Interviewer: The binder covers a helical surface of a DUF7508 domain-containing protein, where leucine, alanine and tyrosine lie among charged side chains.

The target sequence is MPLQKPWRDLERGTLSSVPDRPGIYELGDGSGTVQSVGHGVLRDEVKTALAYGDAESVRWEETHTLEQAESLADEHRERLE

The starting minibinder, 72 residues long, is MMSIEERVIELLRRELGREDDDELNRGLNVYWLVRIMRKKGKSLEEIREELVNVYGTSEEIFDLFVKVAEEQ

Structure prediction before any mutation:
Amino acid sequence: MPLQKPWRDLERGTLSSVPDRPGIYELGDGSGTVQSVGHGVLRDEVKTALAYGDAESVRWEETHTLEQAESLADEHRERLE
Amino acid sequence: MMSIEERVIELLRRELGREDDDELNRGLNVYWLVRIMRKKGKSLEEIREELVNVYGTSEEIFDLFVKVAEEQ
Repeated sequence: MPLQKPWRDLERGTLSSVPDRPGIYELGDGSGTVQSVGHGVLRDEVKTALAYGDAESVRWEETHTLEQAESLADEHRERLE
Repeated sequence: MMSIEERVIELLRRELGREDDDELNRGLNVYWLVRIMRKKGKSLEEIREELVNVYGTSEEIFDLFVKVAEEQ
């Protein structure tokens, strides 16, 4: 199941809203379609996505631990594959 | 006292001789990627290969930002 969070534009201004905490995230093409799913420290991951510039939008869900984020990301990625 | 981002931008201006916002932002991206990859445990060689060969920054810029990232 996709994240139940609103899409945000993938731009530098969005970084202030992204927590420096563990979580799962989804990158999108601006149409509502999920391009990819990842996990990590969310602010670092969004900075990475901004640098490569392949996505138009991002949404995320904070988790308590990186291990929780990894497990969720693996489940979501399996459904995309 | 300048922020880390302001210091990185100032170094990019001096080393590149330009003030184009797109070039400065791309350089700032390289700095952040170095820090993030090191935080994830990547070796300097792994980071160099990604940033120089895939992302496409110069060896000179890579070496500069490794030094700056280590000072932080």

What are the comparisons based on?

Designer: Structures and binding changes alike are computed, not measured, and reflect how a structure prediction model rates each variant's interface.

Interviewer: In the binder's third helix, Glu50 hydrogen-bonds to target Tyr52. What happens with leucine in place of Glu50?

Designer: The modelled interface deteriorates sharply, and the binder has no reliable placement. Leucine's side chain cannot accept a hydrogen bond from the tyrosine hydroxyl, which may explain the loss.

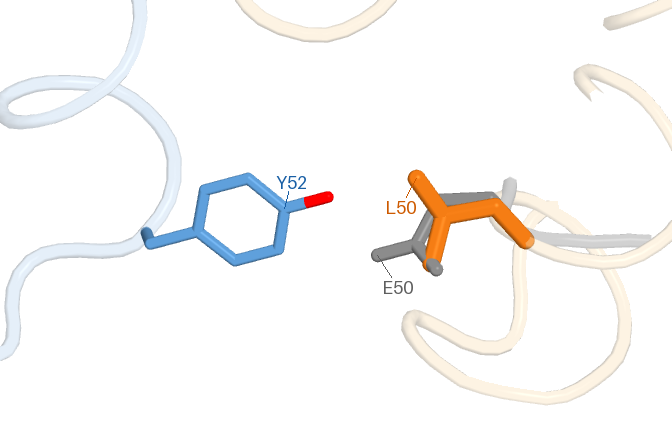
Leucine in place of Glu50, overlaid on the earlier pose near target Tyr52, with the old side chain gray, the new one orange and target residues blue. The close-ups each come from a single predicted structure, whose polar contacts are dashed; a bond that most other predictions lack is treated as absent in the text.

Interviewer: Its neighbour Glu49 has no consistent target contact. What about asparagine in place of Glu49?

Designer: That is a far poorer predicted binder, with no dependable docking arrangement. The contacts do not explain why.

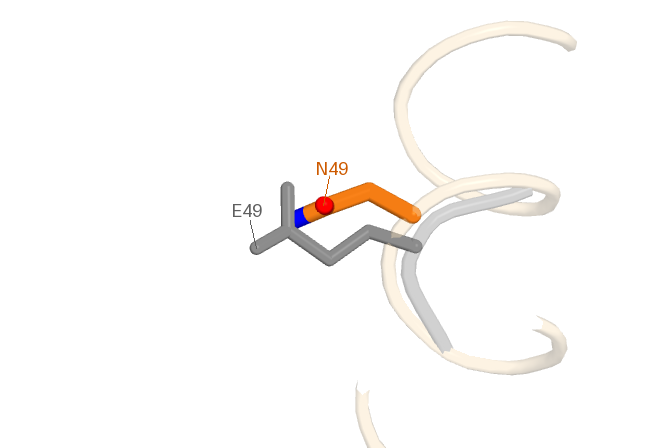
Asparagine in place of Glu49, overlaid on the earlier pose.

Interviewer: In the binder's second helix, Asn25 grazes target Arg12. How does tyrosine in place of Asn25 fare?

Designer: It is predicted to impair binding severely, leaving the binder's position uncertain. The large ring may fit poorly where a compact amide sits.

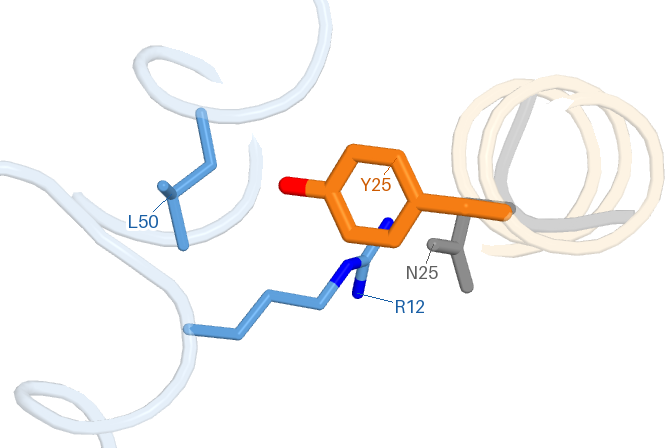
Tyrosine in place of Asn25, overlaid on the earlier pose with target Arg12 and Leu50.

Interviewer: Along that helix, Lys39 forms a salt bridge with target Asp44. And tyrosine in place of Lys39?

Designer: This design is expected to be a much weaker binder, and no convincing complex emerges. Neutral tyrosine probably cannot make up for the lost charge pair. The starting sequence remains the working design.

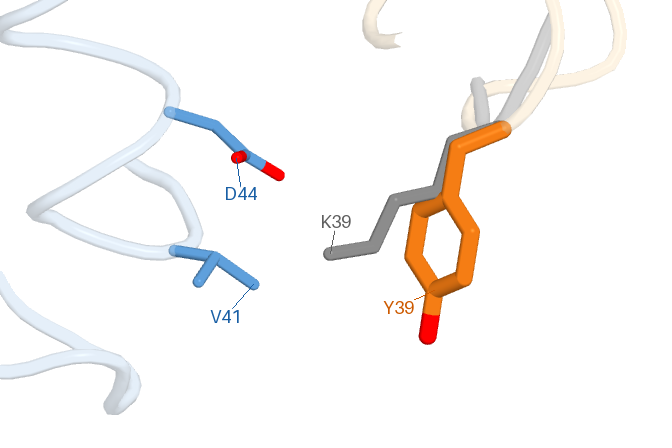
Tyrosine in place of Lys39, overlaid on the earlier pose with target Val41 and Asp44.

Interviewer: Phe65, in the binder's fourth helix, makes no regular contact with the target. What does methionine in place of Phe65 do?

Designer: The modelled interface improves greatly, and the substitution enters the working design. Methionine makes no regular contact either, so the effect seems indirect. Perhaps its flexible side chain lets the binder's helices settle together better.

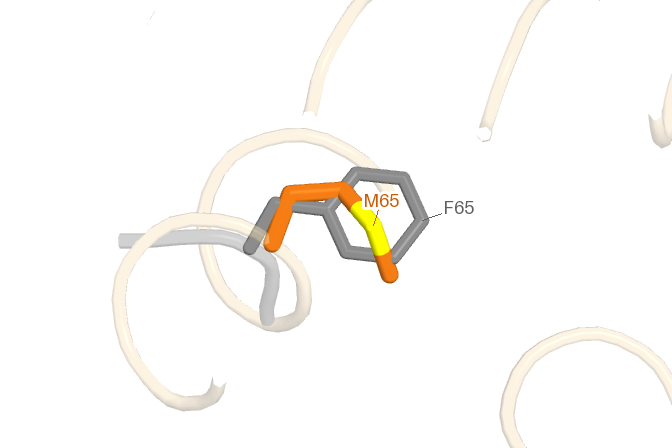
Methionine in place of Phe65 in the binder.

Interviewer: Back in the second helix, binder Ile36 rests against target Asp44 and Lys47. What about lysine in place of Ile36?

Designer: It is a far poorer predicted binder than the working design. The binder sits differently, and the new lysine finds no lasting target contact. Although Asp44 might seem to invite a positive charge, this spot probably needs nonpolar packing, and Lys47 could repel another lysine.

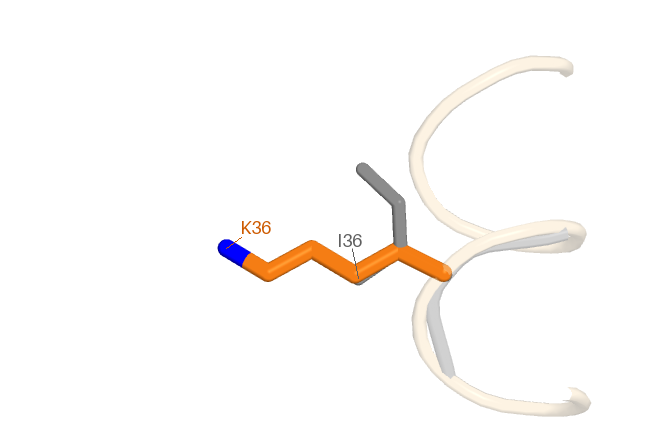
Lysine in place of Ile36, with the old binder overlaid on the new pose.

Interviewer: What happens with serine in place of Asn25, the binder residue that brushes target Arg12?

Designer: Binding is predicted to be badly impaired, with no trustworthy placement. Since a smaller and a larger replacement both fare poorly, the amide's particular reach and hydrogen bonding may matter.

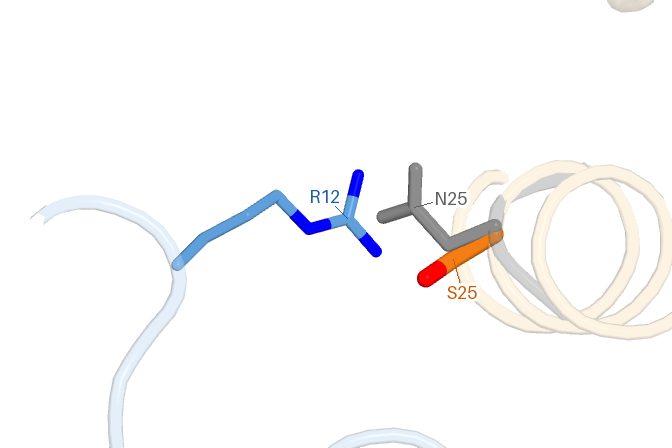
Serine in place of Asn25, overlaid on the earlier pose with target Arg12.

Interviewer: Met1 lies in the binder's opening loop, without a stable target contact. And serine in place of Met1?

Designer: This is a better predicted binder and becomes the working design. Serine has no stable contact either, but the backbone of binder Asn25 gains a hydrogen bond to target Arg12. That bond may help, though how the substitution encourages it is unclear.

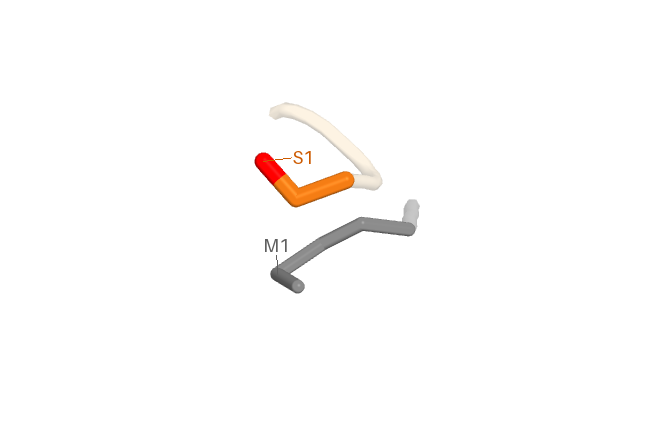
Serine in place of Met1 in the binder.

Interviewer: Asn29, in the binder's second helix, hydrogen-bonds to target Arg12 and lies against Ala51. How does phenylalanine in place of Asn29 compare?

Designer: The modelled interface improves, so this substitution is carried forward too. The ring gives up the hydrogen bond but nestles against target Arg12, Leu50 and Ala51. Binder Trp32 now also reaches Leu50, and binder Asn25 bonds to Arg12 through its side chain instead of its backbone. Broader nonpolar packing probably outweighs the lost bond.

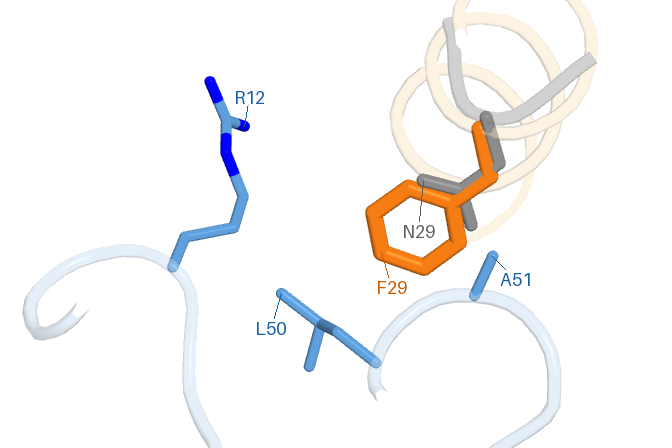
Phenylalanine in place of Asn29, with target Arg12, Leu50 and Ala51.

Interviewer: One turn along, binder Leu33 touches target Thr48, Ala51 and Tyr52. What about tryptophan in place of Leu33?

Designer: It is expected to be a much weaker binder, and its docking is uncertain. The double ring is probably too bulky for the space leucine fills.

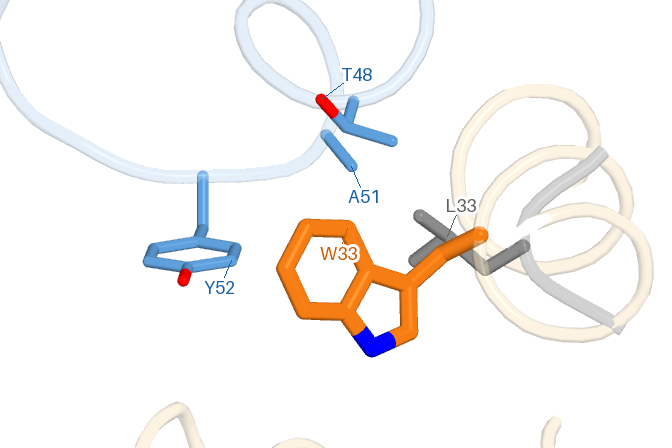
Tryptophan in place of Leu33, with target Thr48, Ala51 and Tyr52.

Interviewer: Binder Phe29 now spans target Arg12, Leu50 and Ala51. What follows from isoleucine in place of Phe29?

Designer: The modelled interface deteriorates markedly. Isoleucine reaches only Ala51, binder Trp32 loses target Leu50, and binder Tyr55 loses its hydrogen bond to the Ala51 backbone. Being hydrophobic is apparently not enough here.

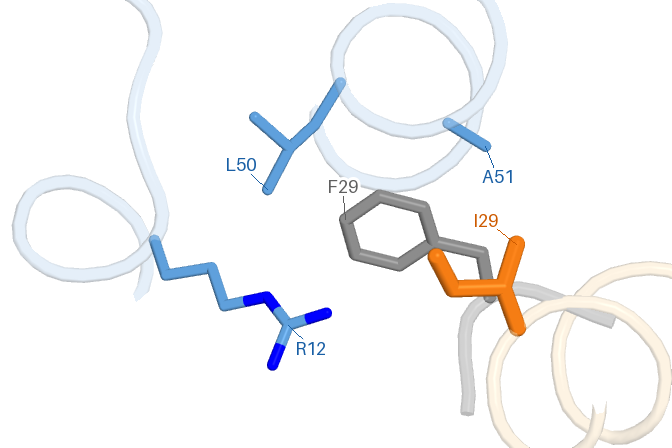
Isoleucine in place of Phe29, with target Arg12, Leu50 and Ala51.

Interviewer: And valine in place of Phe29, facing those same target residues?

Designer: That is a far poorer predicted binder. Valine also touches only Ala51. Binder Asn25 loses its bond to target Arg12, and binder Trp32 parts from target Leu15 and Lys47. Both branched side chains seem to lack the ring's reach, which may also steady neighbouring contacts.

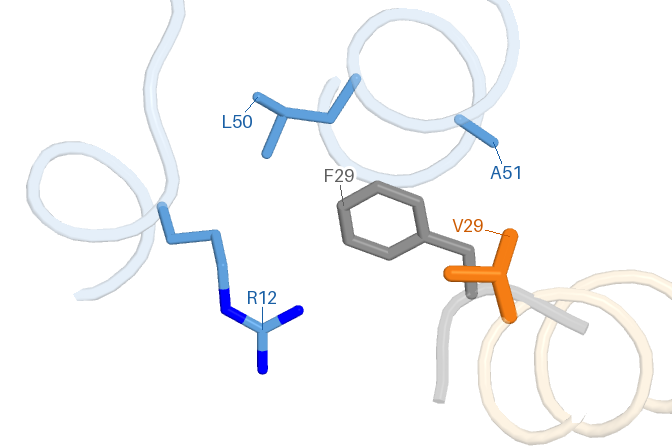
Valine in place of Phe29, with target Arg12, Leu50 and Ala51.

Interviewer: Returning to the binder leucine against target Thr48, Ala51 and Tyr52, what does asparagine in place of Leu33 do?

Designer: It is predicted to impair binding heavily, and no clear binding arrangement emerges. Asparagine is close to leucine in size, so its polarity probably suits this largely nonpolar patch poorly.

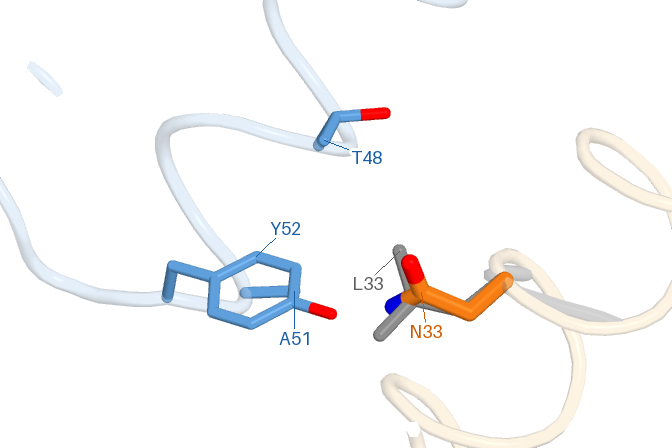
Asparagine in place of Leu33, overlaid on the earlier pose with target Thr48, Ala51 and Tyr52.

Interviewer: How about phenylalanine in place of Leu33, on the same patch?

Designer: The expectation is a much weaker binder, again without a reliable position. Phenylalanine is nonpolar, but flat and larger. Together, the replacements suggest that this site needs both leucine's shape and its hydrophobicity.

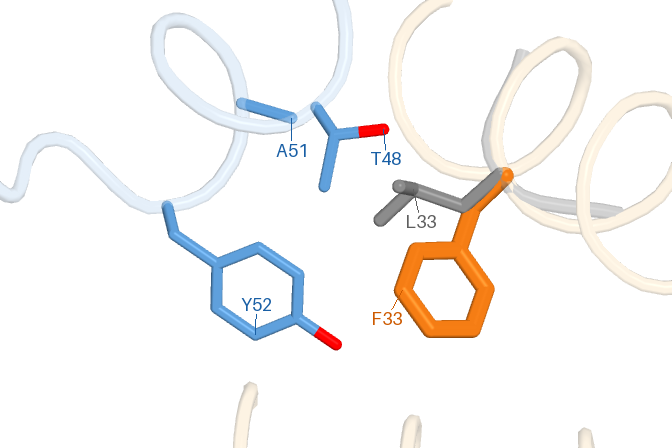
Phenylalanine in place of Leu33, overlaid on the earlier pose with target Thr48, Ala51 and Tyr52.

Interviewer: Leu28, in the binder's second helix, only skims target Arg12. What happens with tryptophan in place of Leu28?

Designer: The modelled interface deteriorates severely, and the binder cannot be placed with confidence. So slight a contact explains little, though the added bulk might disturb the binder's own packing.

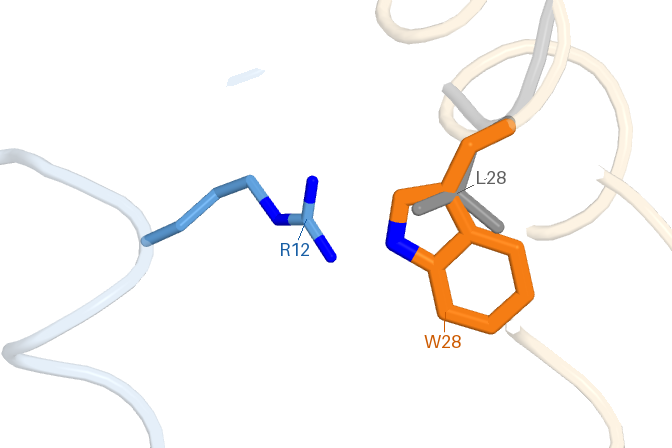
Tryptophan in place of Leu28, overlaid on the earlier pose with target Arg12.

Interviewer: In the binder's first helix, Glu5 lightly touches target Arg12 and Lys47. And aspartate in place of Glu5?

Designer: Predicted binding is essentially unchanged, and the working design keeps glutamate. Aspartate grazes only Arg12. It preserves the charge, and its shorter reach probably matters little at the rim.

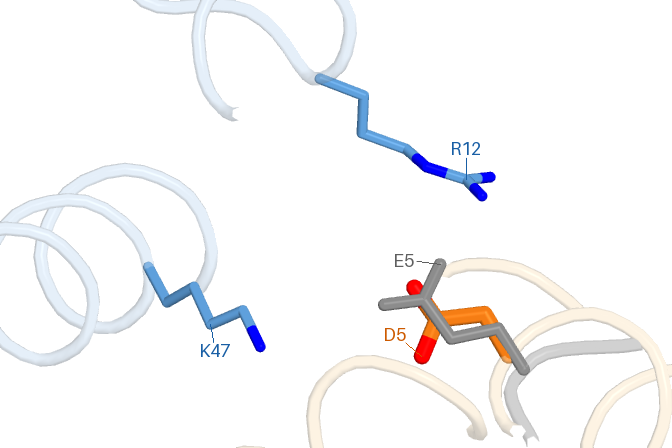
Aspartate in place of Glu5, with target Arg12 and Lys47.

Interviewer: Which design ranks highest overall?

Designer: The one with serine in place of Met1, phenylalanine in place of Asn29 and methionine in place of Phe65. It is a far better predicted binder than the start, with a confidently modelled interface.

Its sequence is SMSIEERVIELLRRELGREDDDELNRGLFVYWLVRIMRKKGKSLEEIREELVNVYGTSEEIFDLMVKVAEEQ

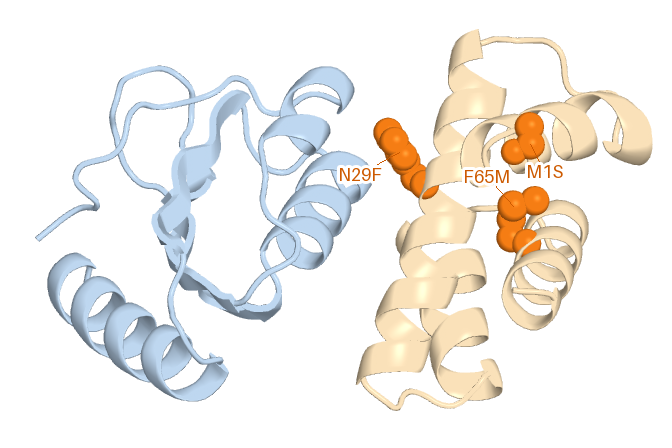
The whole final complex, with the target pale blue, the binder pale orange and side chains that differ from the start as orange spheres.

Interviewer: What does this target want from a binder?

Designer: The predictions favor a nonpolar face on the binder's second helix. That means an aromatic ring at position 29 over target Arg12, Leu50 and Ala51, leucine at 33 against Thr48, Ala51 and Tyr52, and isoleucine at 36 against Asp44 and Lys47. Binder Trp32 covers target Leu15, Lys47 and Leu50.

Polar contacts surround that face. Binder Lys39 and Lys40 pair with target Asp44 and Glu45, while binder Asn25, Glu50 and Tyr55 hydrogen-bond to target Arg12, Tyr52 and the Ala51 backbone, respectively. The case for Trp32, Lys40 and Tyr55 rests on modelled contacts alone.

Away from the interface, the predictions favor Ser1, Glu49 and Met65 in the binder. They argue against isoleucine or valine at 29, aromatic or polar residues at 33, lysine at 36, tryptophan at 28, and giving up the polar side chains of Asn25, Lys39 or Glu50.